The part of the target that this binder covers is a mixed surface. Greasy side chains, methionine and leucine among them, lie close to several positively charged lysines and arginines, so a good partner has to offer both nonpolar bulk and well-placed negative charge. The target is a pyridoxamine 5'-phosphate oxidase family protein from Zhenpiania hominis, and the sequence shown may be one domain of it. The binder is a minibinder of 82 residues. Every structure and every verdict in these notes is computed, not measured at the bench.

Target: MDEIMEFLKECKTSFVATCGGDQPYVRPQGFSMIYNGSLCFCTADEKATSKELKANPNVEISAANGTKFIRIRGKAEFQGQDAAEKALEMMPQLAQMVRPGKFEIFAVKGGTAVIADLTTGESKTIAL
Starting binder: GLKENLFLIITFFFEDVLDHPDATPKNELEIFQIYLKGKDMMDNNVSKEEIKELANELLRFMRSTPVDSELLEKAVLKIINS

Folding the sequences together gives this model.
Amino acid sequence: MDEIMEFLKECKTSFVATCGGDQPYVRPQGFSMIYNGSLCFCTADEKATSKELKANPNVEISAANGTKFIRIRGKAEFQGQDAAEKALEMMPQLAQMVRPGKFEIFAVKGGTAVIADLTTGESKTIAL
Amino acid sequence: GLKENLFLIITFFFEDVLDHPDATPKNELEIFQIYLKGKDMMDNNVSKEEIKELANELLRFMRSTPVDSELLEKAVLKIINS
């Protein structure tokens, strides 16, 4: 998990793929954290990402920076308010950017993360 | 820091533009240009004035689009006025 977080911080932006029926959508994501041993991302109740993941939890997230690449695949599991509170504790500036009660956290579970770095020639697969 | 806050706002607004049914291809190009400036800002040492310049550009863009972003606009104004 720490290795995944290190890559995501280095990339700064990741892109979250969801299903809207049979149409894929991809959107930028600037927040991630480890909470209760799971890799977590954020959304909001009013956003299409949230609605799509609640209807179909299949999710993929990718990011690249220089010679490094990460791909995260699994199922979204929406978390309780404790996770949202932890996110605000870790990154207080989020309080200016989200609406109370609409801010949501989802964990990606039941899948894998692939980390690759062309500089080292190494590739690693981590179970989620 | 101010640049990290601004980049997070840019990223949130980028998502909102991509999802808005009335956002035009020009709107998408403009937010992409702002995003690229934000990414460059994150990769370099920038002054507070440079951060505020990008924040003002984002604010002008927000106000020129159909995308409603009252909360993000307030967050951008806090950066500009800091």

Most of the modelled contacts come from the binder's helix 1. Its Leu8, Ile9 and Phe12 lie against the target's Leu94 and Met97, while its Glu15, Asp16 and Asp19 face the target's Lys47 and Arg27. Helix 2 brings Tyr35 to the target's Thr13 and Asp43 to its Lys12. Helix 4 adds Leu71 and Leu72 near the target's Met97. Each candidate below changes the working design, meaning the best one so far. Try to guess each result before reading on.

The first candidate carries two mutations in helix 1, F7W and F12V. Phe7 only grazes the target's Lys12 and Thr13, whereas Phe12 sits against Cys42, Leu94 and Met97. The pair is computed to be unfavorable, so the starting design remains the working design. Trp7 now rests on Lys12, but Val12 has only slight contact with Lys47 and Met97. The smaller valine probably fills less of the greasy patch, though the two mutations are not tested apart.

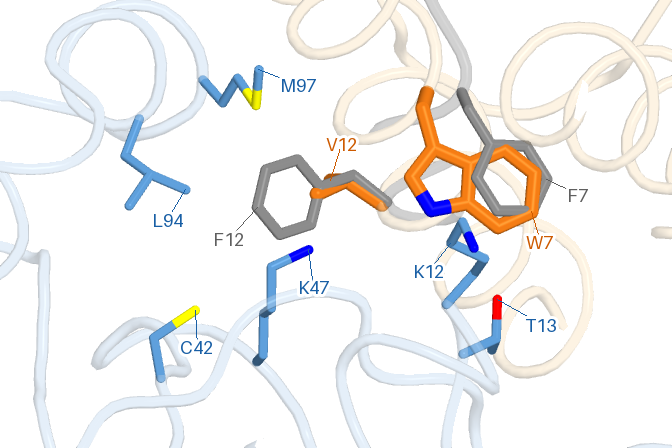
F7W and F12V near the target's Lys12, Thr13, Cys42, Lys47, Leu94 and Met97, with the old side chains gray, the new ones orange and the target's residues blue. Each close-up shows one of several predicted models, with close polar atoms joined by dashes; the text counts only contacts that most of the models share.

Next comes L18F, also in helix 1. Leu18 makes slight contact with the target's Val26 and Pro28. The mutation is expected to reduce affinity strongly, and it is dropped. Phe18 keeps no lasting contact with the target, and the neighbors suffer too: Phe12 loses Cys42, and Glu15 loses Pro28 and its salt bridge with Lys47. Perhaps the larger ring does not fit at this edge.

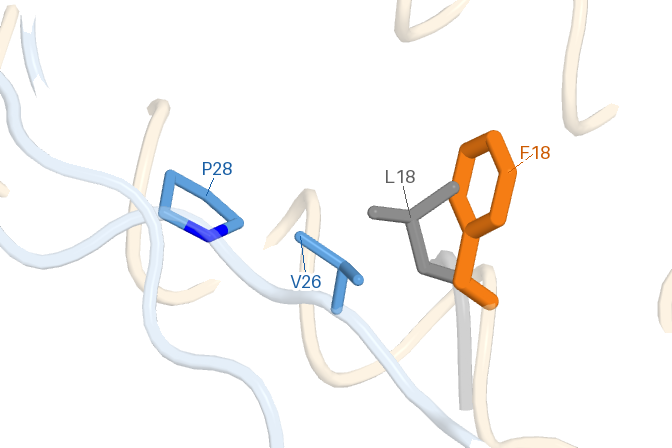
L18F beside the target's Val26 and Pro28.

I9R puts a long, charged side chain where Ile9 lies against the target's Met97. This candidate is computed to be highly unfavorable, and Ile9 stays. The model does not settle on a trustworthy placement for Arg9, so its contacts cannot be read. A likely reason is that a positive charge is a poor match for a nonpolar methionine.

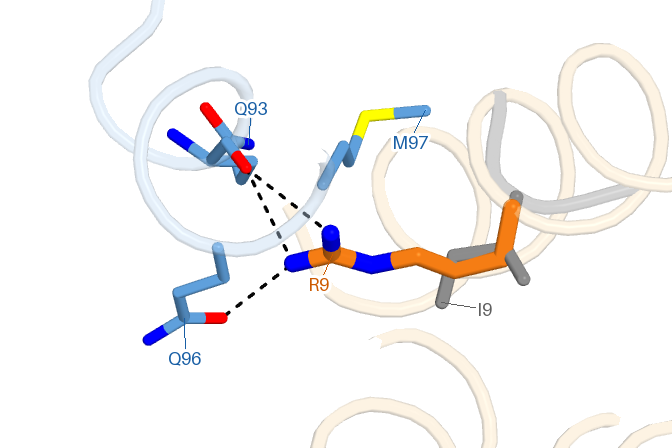
I9R near the target's Gln93, Gln96 and Met97.

Another double candidate pairs F14H with E15W. Phe14 rests on the target's Pro28. Glu15 touches Arg27 and Pro28, forms a salt bridge with Lys47 and hydrogen-bonds to Thr49. Together the mutations are expected to reduce affinity by a wide margin, and neither is kept. Neither new side chain is placed with confidence. Tryptophan cannot supply glutamate's negative charge, which may be part of the problem, but the share owed to His14 is unknown.

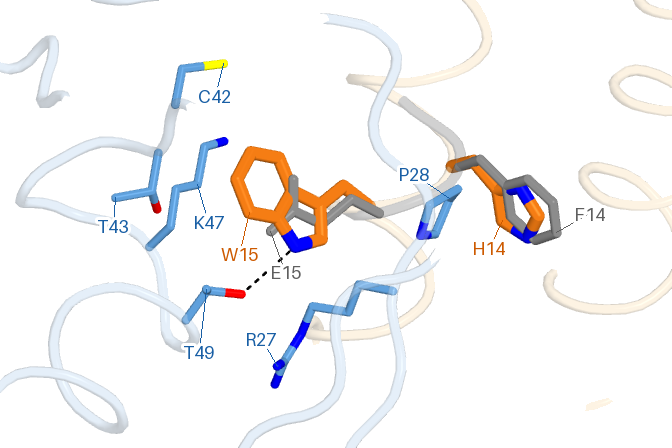
F14H and E15W near the target's Arg27, Pro28, Cys42, Thr43, Lys47 and Thr49.

T11I is a single mutation at a helix 1 position where Thr11 touches the target's Pro28 and Gln29. It is computed to be favorable, and the working design now carries Ile11. The new side chain meets the same two residues, so the gain may come from its larger nonpolar surface. Elsewhere the contacts shift both ways: Phe7 now reaches Lys12 and Leu8 reaches Met91, while Phe12 trades Cys42 for Lys47 and Glu15 leaves Pro28.

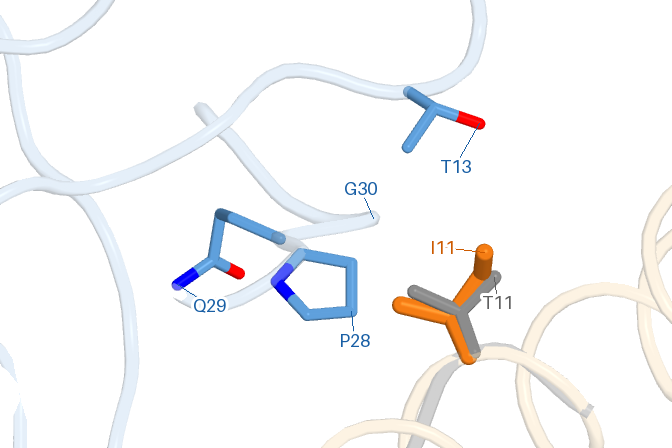
T11I near the target's Thr13, Pro28, Gln29 and Gly30.

The following candidate joins E15Q in helix 1 to L71V in helix 4. In the working design, Glu15 touches the target's Arg27 and Lys47 and hydrogen-bonds to Thr49, while Leu71 lies against Met97, Val98 and Arg99. The combination is expected to leave affinity about where it was, and the working design is unchanged. Gln15 hydrogen-bonds to Lys47 and to the backbone of Pro28, and Val71 keeps Met97 and Val98 but not Arg99. New polar contacts may offset what is lost, although the pair hides any opposing effects.

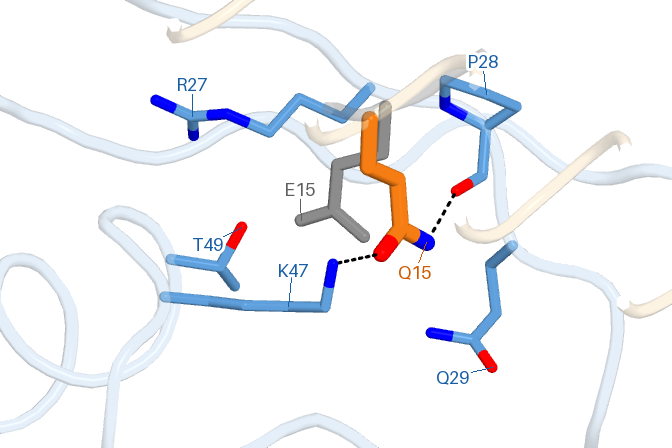
E15Q near the target's Arg27, Pro28, Gln29, Lys47 and Thr49.

Y35D moves to helix 2, where Tyr35 both rests on the target's Thr13 and hydrogen-bonds to it. The mutation is computed to be highly unfavorable, and Tyr35 is retained. No reliable placement emerges for Asp35. The short, charged side chain lacks tyrosine's aromatic bulk, which plausibly accounts for the drop.

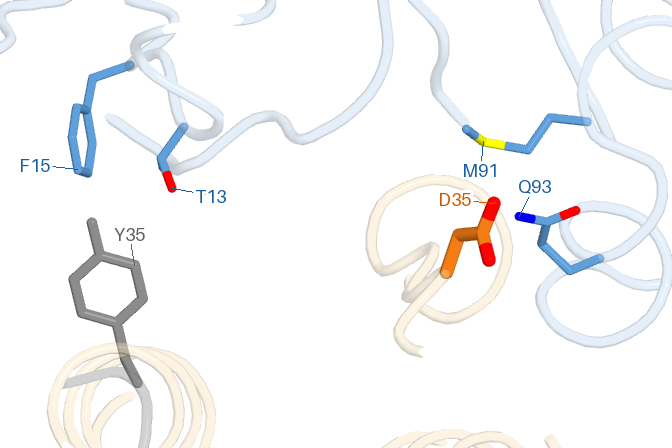
Y35D, with the variant laid onto the earlier design's pose, near the target's Thr13, Phe15, Met91 and Gln93.

Three mutations arrive together in the next candidate: E15N, L71F and A75V. Glu15 has the contacts described for E15Q, Leu71 again covers Met97, Val98 and Arg99, and Ala75 only brushes the target's Gln96. The set is expected to reduce affinity greatly and is not carried forward. Asn15 keeps Arg27 and hydrogen-bonds to the backbone of Pro28, but it loses Lys47 and Thr49. Phe71 adds Gln96 to its contacts, and Val75 now rests there too. More contact in helix 4 clearly does not rescue the candidate, and the contacts do not show which mutation does the harm.

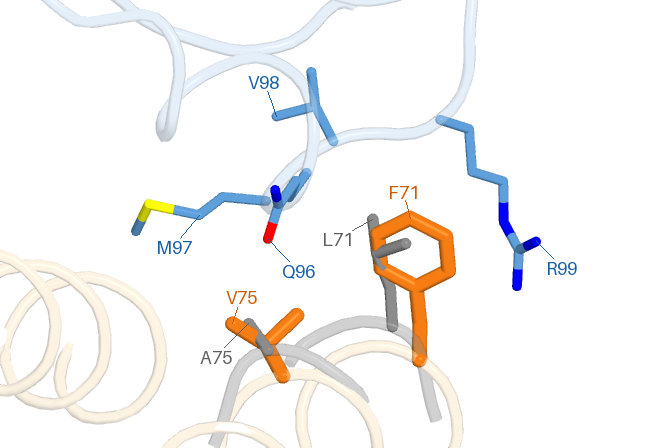
L71F and A75V near the target's Gln96, Met97, Val98 and Arg99.

D19Y replaces an acid near the end of helix 1 that forms a salt bridge with the target's Arg27. Its computed effect is close to neutral, so Asp19 stays in the working design. Tyr19 gives up the charge pair but lies against Tyr25, Val26 and Arg27 and hydrogen-bonds to the backbone of Val26. Aromatic contact seems to make up for the missing charge.

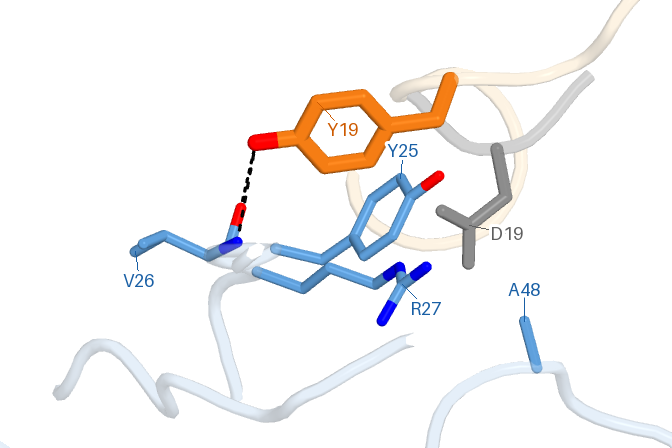
D19Y near the target's Tyr25, Val26, Arg27 and Ala48.

Helix 2 then receives Q33S and K39F. Gln33 has no lasting contact with the target, and Lys39 just reaches the target's Cys11. The pair is expected to enhance affinity, and both mutations join the working design. Ser33 still touches nothing, while Phe39 rests on the target's Lys12 and Asn65. Swapping a positive charge near a target lysine for a nonpolar ring is a sensible explanation, but Q33S is never tested alone.

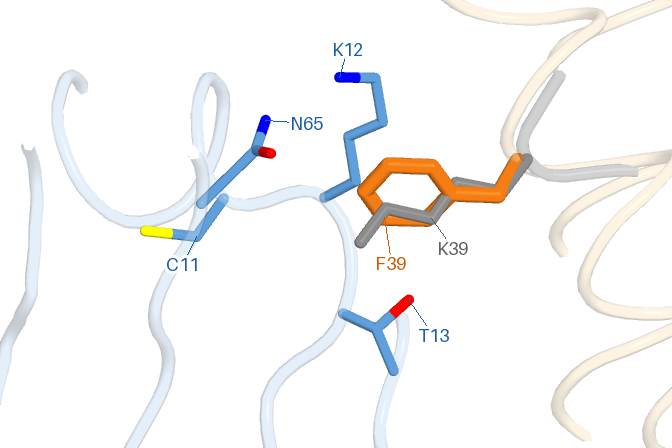
K39F near the target's Cys11, Lys12, Thr13 and Asn65.

The next candidate combines D43N and L71N. Asp43 forms a salt bridge with the target's Lys12, and Leu71 now lies against Gln96, Met97 and Val98. Together they are computed to be unfavorable, and the working design keeps both original residues. Asn43 still touches Lys12 but has no charge to pair with it, and Asn71 makes only faint contact with Met97. Either loss could matter, and this candidate cannot separate them.

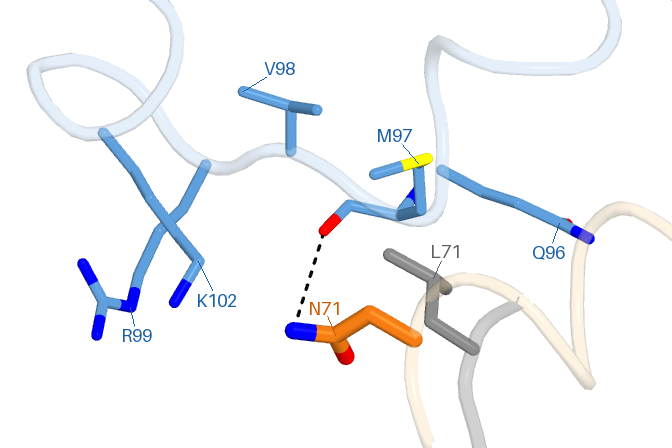
L71N near the target's Gln96, Met97, Val98, Arg99 and Lys102.

F12K returns to the center of helix 1, where Phe12 meets the target's Cys42, Leu94 and Met97. It is expected to reduce affinity sharply, so Phe12 remains. Lys12 of the binder holds on to Met97 alone. A charged chain in place of an aromatic ring suits this nonpolar spot poorly, which is the probable reason.

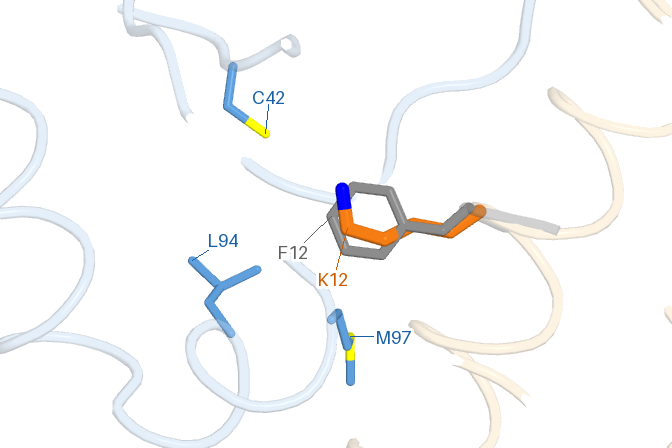
F12K near the target's Cys42, Leu94 and Met97.

D16K reverses the charge of a residue whose salt bridge is with the target's Lys47. The result is computed to be highly unfavorable, and Asp16 is kept. Lys16 has no stable contact with the target, Ile11 loses Gly30 and Phe12 loses Cys42. Two positive charges repel, which fits the outcome well.

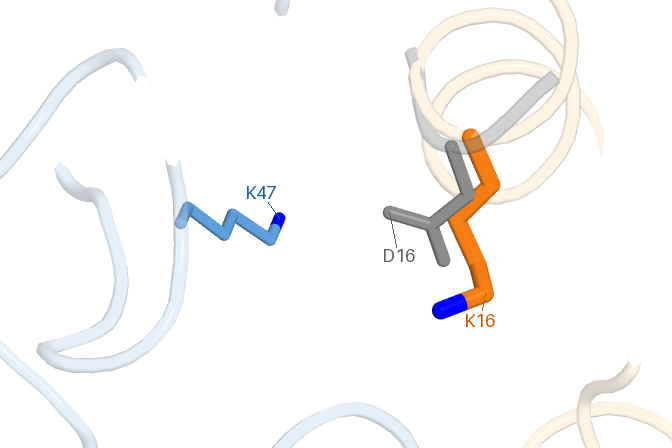
D16K near the target's Lys47.

F14W exchanges one aromatic side chain for another at a position where Phe14 rests on the target's Pro28. No real change in affinity is expected, and the working design keeps Phe14. Trp14 holds Pro28 and adds the target's Phe15. Several contacts elsewhere disappear, including Leu8 with Leu94 and Leu71 with Gln96, which may cancel the local gain.

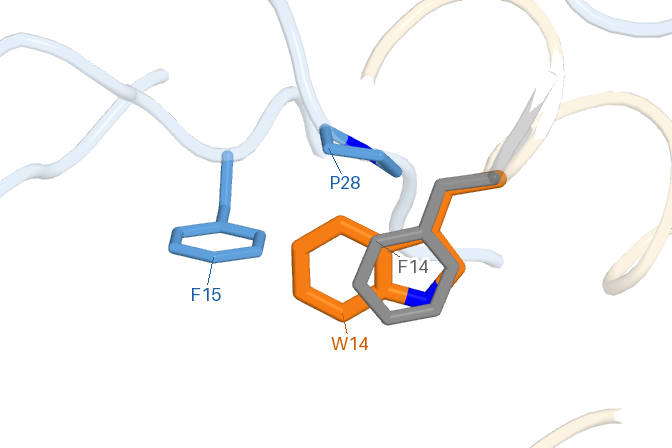
F14W near the target's Phe15 and Pro28.

Now Y35Q, L72M and K78Q are made together. Tyr35 touches and hydrogen-bonds to the target's Thr13, Leu72 lies against Met97, and Lys78 skims Gln96. The trio is expected to reduce affinity by a large amount and is set aside. Gln35 keeps the hydrogen bond to Thr13 but not the packing, Met72 has only light contact with Gln96 and Met97, and Gln78 gains a hydrogen bond to Gln96. Loss of the tyrosine ring is a reasonable suspect, but it is not isolated here.

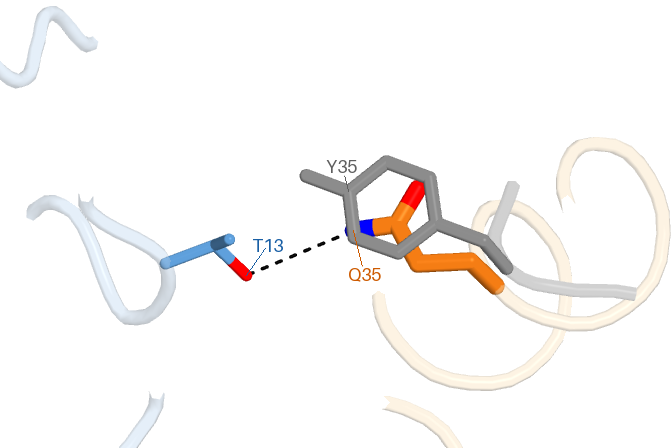
Y35Q near the target's Thr13.

E28Q, L29A and N44K form another triple candidate, the first two in helix 2 and the third in a loop. None of the three original residues has a lasting contact with the target. The set is computed to be favorable, and all three mutations enter the working design. The new residues do not touch the target either. Phe12 gains Lys47 and Val98 but gives up Leu94, and other contacts are lost, so the contacts do not explain the improvement.

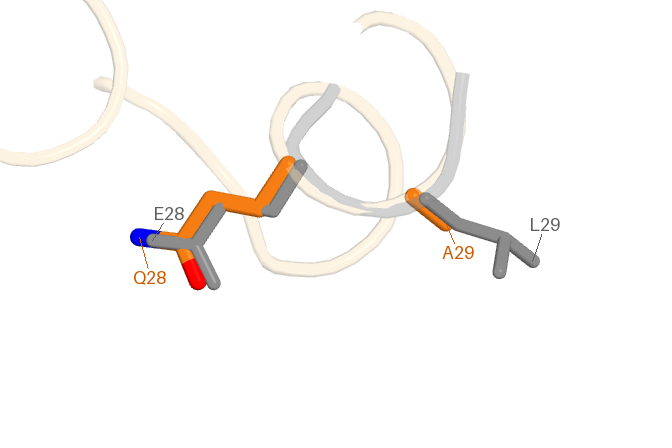
E28Q and L29A in the binder, with no target residue close enough to be drawn.

F12I and F39L trim two aromatic residues at once. Phe12 now lies against the target's Lys47, Met97 and Val98, and Phe39 against its Lys12. The pair is expected to reduce affinity, and the working design keeps both phenylalanines. Ile12 retains only Met97, while Leu39 still rests on Lys12. The smaller contact at position 12 is the more visible loss, though the mutations are not separated.

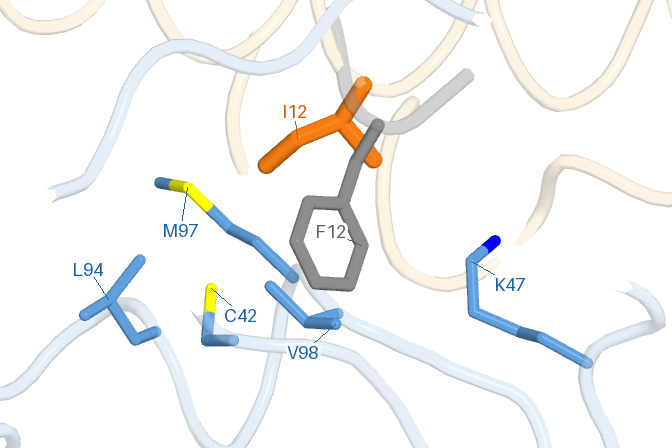
F12I near the target's Cys42, Lys47, Leu94, Met97 and Val98.

The overall best is therefore the working design that carries T11I, Q33S, K39F, E28Q, L29A and N44K. It is computed to be far more favorable than the starting design, and its interface is modelled with confidence.

Final binder: GLKENLFLIIIFFFEDVLDHPDATPKNQAEIFSIYLKGFDMMDKNVSKEEIKELANELLRFMRSTPVDSELLEKAVLKIINS

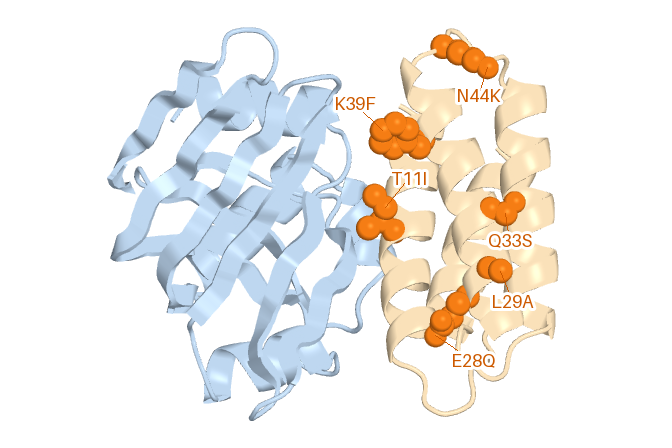
The whole final complex, with the target pale blue, the binder pale orange and the side chains that differ from the start shown as orange spheres.

What does this target want from a binder? The predictions favor a nonpolar face on helix 1, set against the target's Met97 and its neighbors. Position 9 should stay nonpolar, since arginine there is predicted to be very costly. Position 12 favors phenylalanine: lysine alone does great harm, and valine and isoleucine appear only in weaker pairs. At position 11, isoleucine is preferred to threonine beside Pro28 and Gln29. Position 14 accepts phenylalanine or tryptophan, while position 18 favors leucine over the larger phenylalanine.

Charge matters beside the target's basic residues. Position 16 wants an acid facing Lys47, and lysine there is a clear mistake to avoid in the predictions. Position 19 accepts either aspartate or tyrosine near Arg27. At position 15, glutamate is the safe choice. Glutamine is tolerated alongside L71V, while asparagine and tryptophan occur only in candidates that fare much worse.

On helix 2, tyrosine is favored at position 35, against Thr13, and a nonpolar side chain at 39 looks better than lysine, with phenylalanine the best supported. Aspartate at 43 suits the target's Lys12, although its value is not isolated. On helix 4, leucine at 71 and 72 is the cautious choice, because the alternatives are tested only in company. Finally, mutations that never touch the target can still shift the prediction, so a contact map alone is not a complete guide.